The target was tRNA 2-thiouridine synthesizing protein A, from Gammaproteobacteria: MDSSQLKIVTIDAIGQPCPMPLLMLKRALKANSITETKFHLISSDENSEVDILRYCQLHHLQCRFQMISDHEFHYEIAQNMQD

The starting binder was a nanobody: EVQLVESGGGLVQPGGSLRLSCVGSGRILSNANFGWYRQAPGQEPEFLARILNDGNIRYADSVKGRFTISRDLAKSTVYLQMDYLKPEDTAVYYCNALILTEFEIAWGQGTQVTVSS

Modelled complex:
Amino acid sequence: MDSSQLKIVTIDAIGQPCPMPLLMLKRALKANSITETKFHLISSDENSEVDILRYCQLHHLQCRFQMISDHEFHYEIAQNMQD
Amino acid sequence: EVQLVESGGGLVQPGGSLRLSCVGSGRILSNANFGWYRQAPGQEPEFLARILNDGNIRYADSVKGRFTISRDLAKSTVYLQMDYLKPEDTAVYYCNALILTEFEIAWGQGTQVTVSS
Repeated sequence: MDSSQLKIVTIDAIGQPCPMPLLMLKRALKANSITETKFHLISSDENSEVDILRYCQLHHLQCRFQMISDHEFHYEIAQNMQD
Repeated sequence: EVQLVESGGGLVQPGGSLRLSCVGSGRILSNANFGWYRQAPGQEPEFLARILNDGNIRYADSVKGRFTISRDLAKSTVYLQMDYLKPEDTAVYYCNALILTEFEIAWGQGTQVTVSS
């Protein structure tokens, strides 16, 4: 299935301090098939970046990151296409 | 590519109202998250409102109750209704779209809002 057909689940964790953004991501990952879903996580907690990127690395997930401002962080989490 | 154009800014008296529009072109905007931000001179950008692709909305506390975000997908347009404007609302207002399928951000060029008597 090409990536343009994947379900996209947005996780809005704005206003949630660490560790809530990661916990919300983990809940979404359990509830959805990683082969059919891309996840878009939004957080406002600058300290969550390290946790989210490390979690993705340890669990072999592709993770892209963009900073909109000092208070708005966006992550795309998806199945690693190299496996 | 997505191009965003803001309009509707201008000079308004305190207590007045303005409606900003953000018109998108290019891609299908139903798979995007939209946001409104503002930046006053010498200040960091401030988040104002976001509408997600599923329709969920969030406002910054500073504007909750005065500003309303909405969208018209048929017109590829996102709106920011601003009521009870105050001098401290003076800023350049920007919209953006995060295109979820490509994980790409598009920004508008901004529209000036000035609240002054």

Residues are numbered sequentially along each chain, without an antibody numbering scheme. The site lay mostly on the target's strands, where greasy side chains (Ile8, Ile42, Ile68) mingled with histidines (His40, His74) and acids (Asp12, Glu72). The nanobody met it mainly with CDR2, CDR3 and nearby framework residues.

All structures and binding effects here were computed, not measured in a laboratory. Each mutant was built on, and compared with, the best design so far, called the template.

## Mutant 1: positions 96 and 98

In CDR3, asparagine 96 and leucine 98 both went to tyrosine. Asn96 had grazed the target's Ile68, while Leu98 rested on its His40 and His74.

With these swaps, binding would probably be compromised. No reliable pose emerged. Two bulky, hydroxyl-bearing rings may have been too much, but neither was tested alone.

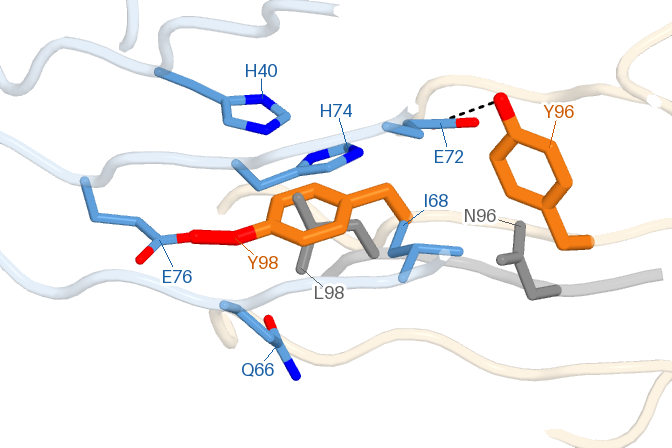
Tyrosines 96 and 98 near target His40, Ile68 and His74, with old side chains gray, new ones orange and target residues blue. In every panel, a dashed line is a polar contact in that particular model; a bond that most other predictions lack is treated as absent in the text.

## Mutant 2: position 101

Threonine 101 in CDR3 went to valine. Its backbone had hydrogen-bonded to the target's Lys38.

The mutant was predicted to bind about as strongly as the template, and was not kept. Valine retained the bond, which needs no particular side chain, and added contact with target Ser4 to no evident benefit.

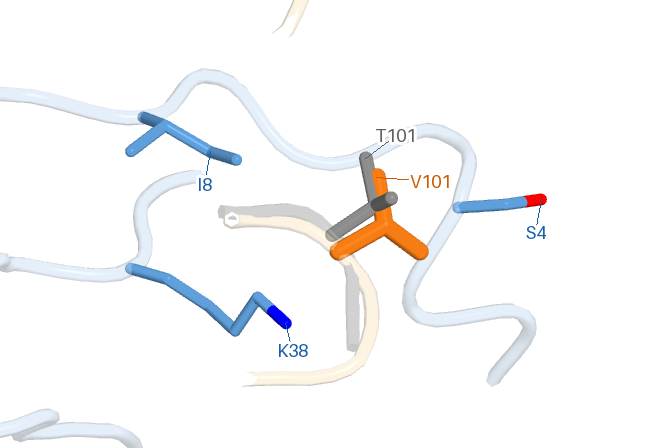
Threonine 101 to valine, with target Ser4, Ile8 and Lys38.

## Mutant 3: positions 98 and 100

Leucine 98 went to methionine and leucine 100 to glutamine. These CDR3 leucines shared the target's His40, with Leu98 also touching His74 and Leu100 touching Ile8.

The complex was expected to form less readily, and its geometry was uncertain. A polar amide may be a poor partner for Ile8, though methionine could also have contributed.

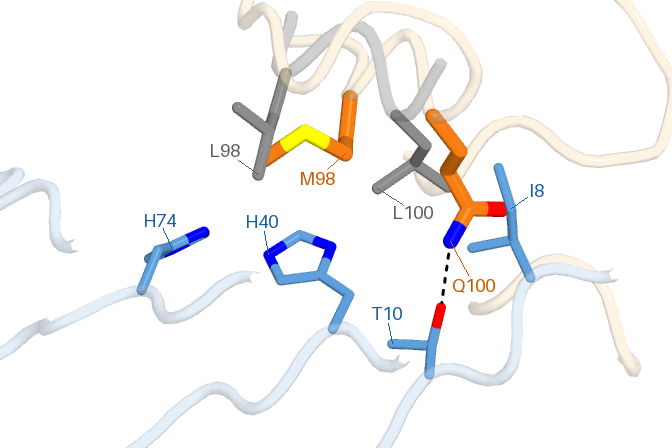
Methionine 98 and glutamine 100, with target Ile8, His40 and His74.

## Mutant 4: position 100

Leucine 100, which lay against target Ile8 and His40, went to tyrosine.

This swap would probably weaken binding. The model found no convincing placement, perhaps because a long, flat ring fitted poorly where a compact, branched side chain had sat.

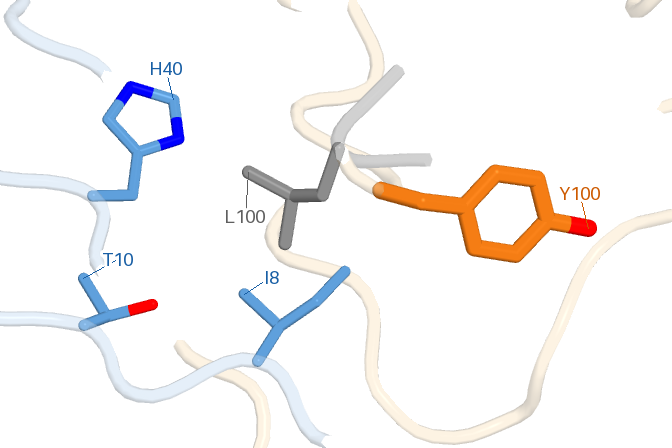
Leucine 100 to tyrosine, with target Ile8, Thr10 and His40.

## Mutant 5: positions 50 and 103

Arginine 50 in CDR2 went to glycine, and phenylalanine 103 in CDR3 to leucine. Arg50 had leaned on target Ile42 and formed a salt bridge with Glu72. Phe103 had spread across target Arg64 to Gln66 and His74 to Glu76, its backbone hydrogen-bonding to Gln66.

The mutant was predicted to bind less strongly and had no dependable pose. Losing either the charge or the broad ring could explain that.

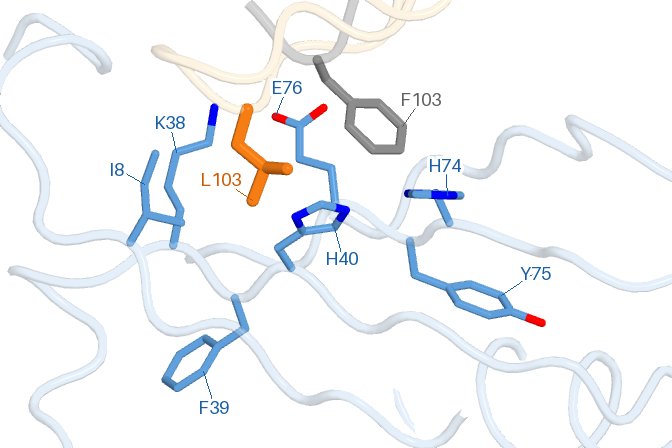
Phenylalanine 103 to leucine, with target His40, His74, Tyr75 and Glu76.

## Mutant 6: positions 52 and 98

Leucine 52 in CDR2 went to arginine, and leucine 98 to serine. The former had touched target Thr10, the latter His40 and His74.

The modelled complex formed less readily, with no clear arrangement. Both swaps replaced a greasy side chain with a polar one, plausibly giving up useful packing.

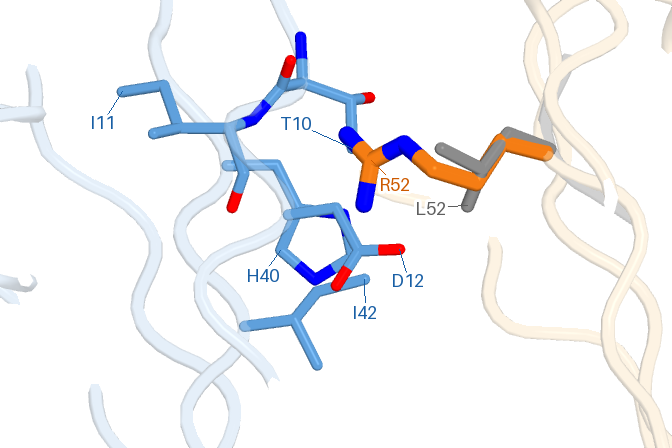
Leucine 52 to arginine, laid onto the template's pose, with target Thr10, Asp12 and Ile42.

## Mutant 7: positions 100 and 105

Leucine 100 went to phenylalanine and isoleucine 105, also in CDR3, to valine. Leu100 had contacted target Ile8 and His40, and Ile105 had contacted Gln66 and Ile68.

Binding would probably suffer, and the pose could not be trusted. The earlier tyrosine result made the ring at 100 the likelier culprit.

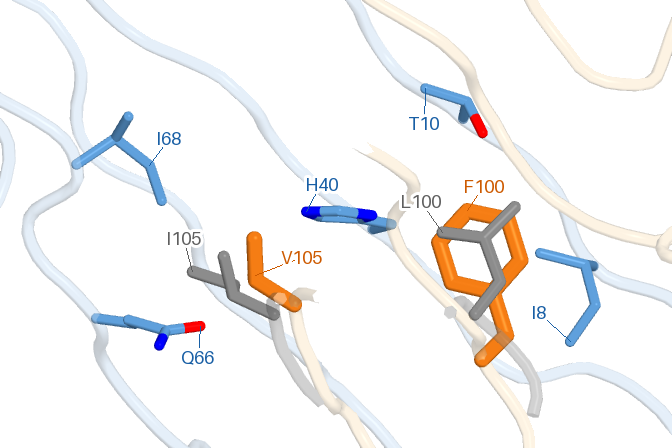
Phenylalanine 100 and valine 105, with target Ile8, His40, Gln66 and Ile68.

## Mutant 8: positions 52 and 96

Leucine 52 went to phenylalanine and asparagine 96 to tryptophan. They had sat against target Thr10 and at the edge of Ile68, respectively.

Predicted binding was weaker than the template's, without a settled pose. Crowding at either position was possible.

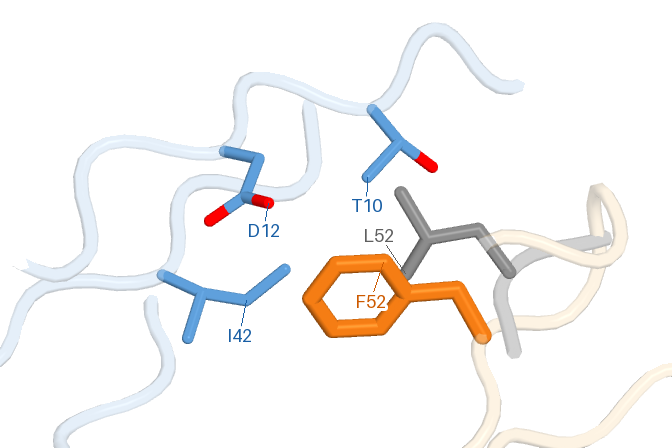
Leucine 52 to phenylalanine, with target Thr10, Asp12 and Ile42.

## Mutant 9: position 50

Arginine 50, the partner of target Glu72 and Ile42, went to lysine.

The complex was expected to form less readily, and no credible pose appeared. Lysine kept the positive charge, so arginine's longer reach and flat, hydrogen-bonding tip probably mattered too.

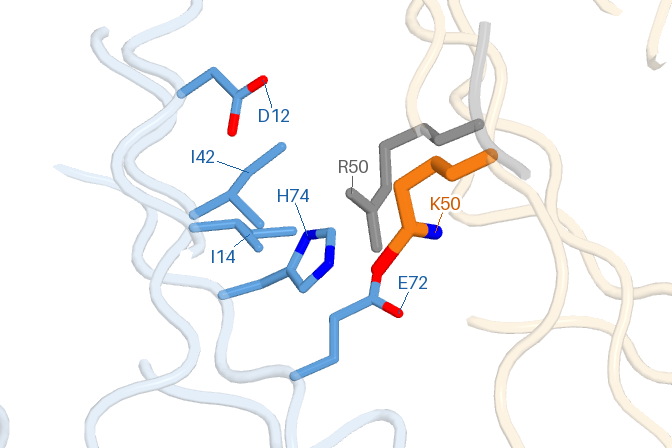
Arginine 50 to lysine, with target Asp12, Ile42 and Glu72.

## Mutant 10: positions 50 and 103

Arginine 50 went to isoleucine and phenylalanine 103 to arginine. Arg50 had paired with target Glu72, and Phe103 had covered the strands around Phe65 and Tyr75.

These swaps would probably impair binding. The placement was again uncertain. Isoleucine cannot form a salt bridge, and the new arginine may have clashed with the like charge of target Arg64.

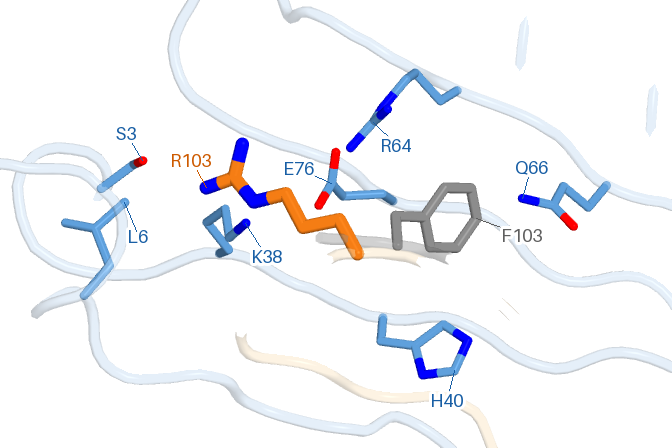
Phenylalanine 103 to arginine, laid onto the template's pose, with target Arg64, Gln66 and Glu76.

## Mutant 11: position 102

Glutamate 102 in CDR3 went to tryptophan. Its backbone had hydrogen-bonded to target Arg64.

The mutant was computed to bind about as well as the template, which stayed in place. The backbone bond survived and the ring added no contacts, suggesting that this side chain faced away from the target.

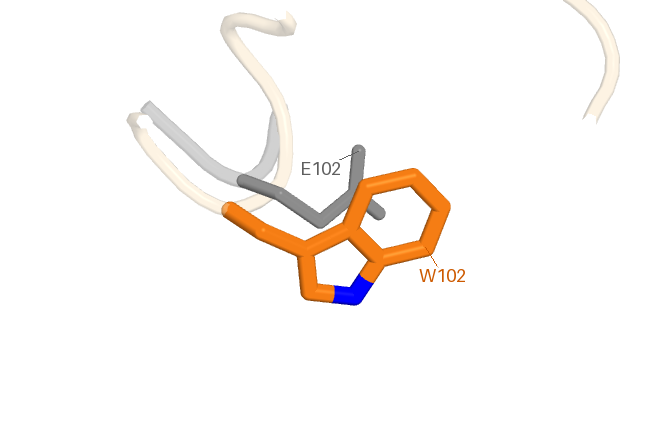
Glutamate 102 to tryptophan, with no target residue close enough to draw.

## Mutant 12: position 103

Phenylalanine 103, nestled against target Arg64 to Gln66 and His74 to Glu76, went to tyrosine.

The complex was predicted to form less readily and lacked a reliable pose. The only addition was a hydroxyl, which may have found neither room nor a hydrogen-bonding partner.

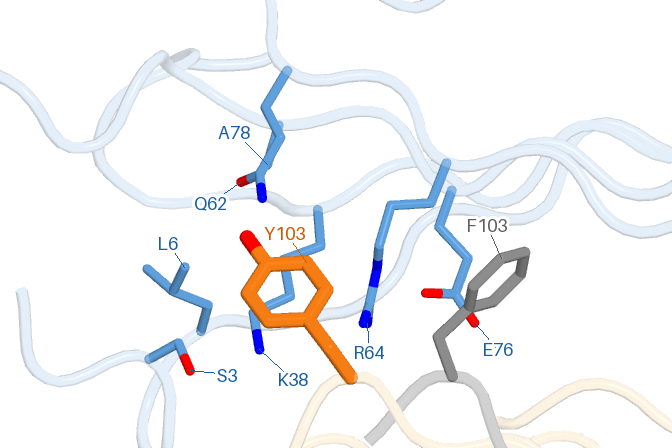
Phenylalanine 103 to tyrosine, with target Lys38, Arg64 and Glu76.

## Mutant 13: position 98

Leucine 98, resting on target His40 and His74, went to phenylalanine.

Binding would probably be improved, and this mutant became the template. Phe98 kept both histidines and also reached target Ile68. Its broad, nonpolar face likely covered this patch better, even though binder Asn33 lost its hydrogen bond to His40 and binder Ile105 slipped off Gln66. The tyrosine tried here earlier had differed in carrying a hydroxyl and arriving with a second swap.

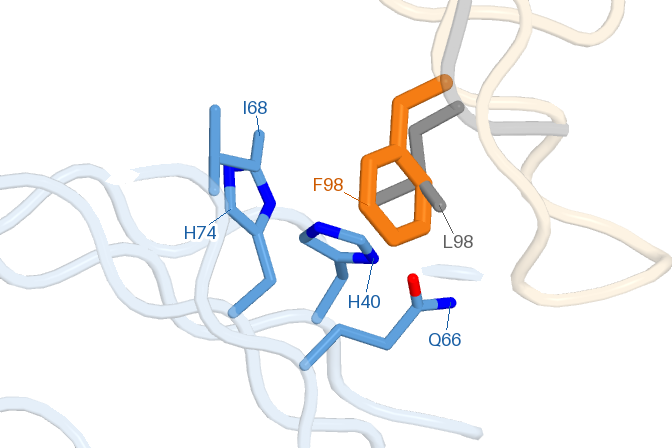
Leucine 98 to phenylalanine, with target His40, Ile68 and His74.

## Mutant 14: positions 58 and 101

Arginine 58 in CDR2 and threonine 101 both went to asparagine. Arg58 had packed against target Asp12 and Ile14, forming a salt bridge with Asp12. In this template, Thr101 only brushed target Ile8 and Lys38.

The mutant was predicted to bind more strongly, and both swaps were carried forward. Asn58 touched and hydrogen-bonded to Asp12, while Asn101 skimmed target Ser4 and Ile8. Elsewhere on the binder, Phe47 gained contact with Ile14, Arg50 reached Asp12 and Asn33 recovered its bond to His40. Phe98 let go of Ile68, and Phe103 of a contact it had acquired with His40.

The shorter residue at 58 may have let its neighbors settle closer, but neither swap was tested alone.

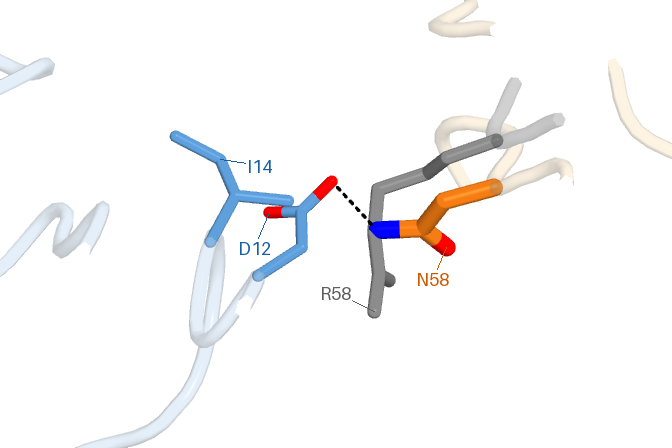
Arginine 58 to asparagine, with target Asp12 and Ile14.

## Mutant 15: positions 100 and 103

Leucine 100 and phenylalanine 103 both went to tyrosine. Leu100 still lay on target Ile8 and His40, and Phe103 on the strands around Phe65 and Tyr75.

The complex was expected to form far less readily, with no trustworthy pose. Each swap had been unfavorable alone, and the newer template evidently did not accommodate the pair.

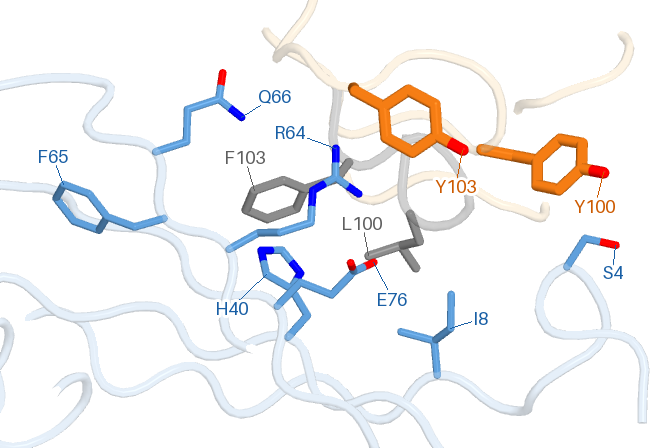
Tyrosines 100 and 103, laid onto the template's pose, with target Ile8, His40, Arg64 and Glu76.

## Mutant 16: position 105

Isoleucine 105, by now touching both target Gln66 and Ile68 again, went to valine.

This swap would probably strengthen binding, and it was kept. Val105 touched only Ile68, so the contacts did not explain the gain. The result added to the suspicion that Phe100 had been the problem in mutant 7, although the templates differed.

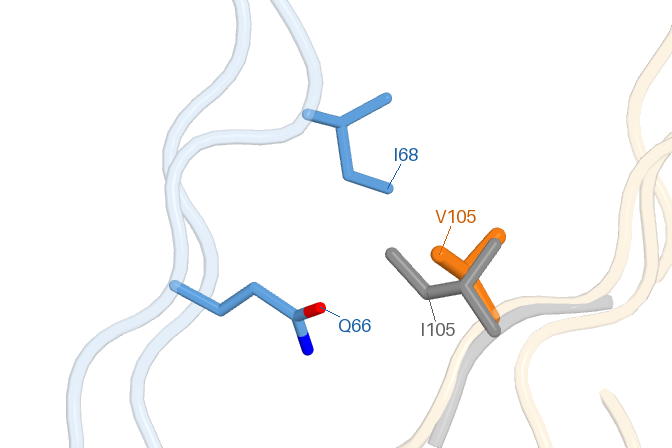
Isoleucine 105 to valine, with target Gln66 and Ile68.

## What the target wants

The best design was mutant 16, carrying Asn58, Phe98, Asn101 and Val105: EVQLVESGGGLVQPGGSLRLSCVGSGRILSNANFGWYRQAPGQEPEFLARILNDGNINYADSVKGRFTISRDLAKSTVYLQMDYLKPEDTAVYYCNAFILNEFEVAWGQGTQVTVSS

It was predicted to bind far better than the starting nanobody, with moderate confidence in the modelled interface.

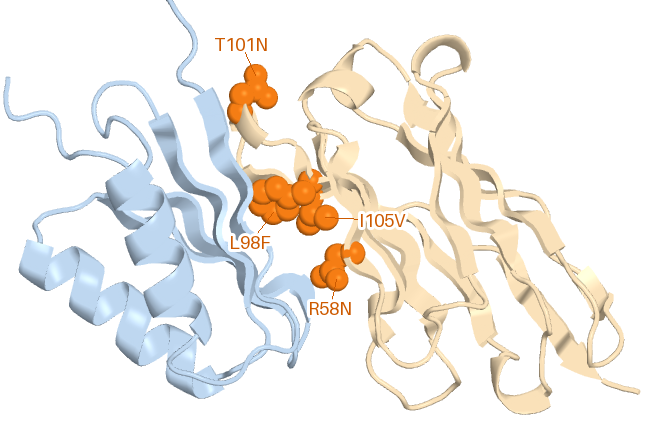
The final complex, with the target pale blue, the binder pale orange and side chains that differ from the start as orange spheres.

The predictions favored a nonpolar CDR3 surface of particular shape. Phe98 covered the target's His40, His74 and, once more, Ile68. Leu100 fitted against Ile8 and His40, and Phe103 lay across the strands bearing Phe65 and Tyr75. Val105 joined the framework's Trp107 on Ile68.

For the target's acids, they favored arginine at binder position 50, which ended up forming salt bridges with both Asp12 and Glu72. Asn58 supplied a hydrogen bond to Asp12, though its benefit was seen only together with Asn101. Binder positions 101 and 102 appeared tolerant of change.

The predictions argued against rings at 100, tyrosine at 103 and replacing Arg50, even with lysine. Changing Leu52, enlarging Asn96 and putting polar residues at 98 or 100 also looked unpromising, but that evidence came largely from paired swaps.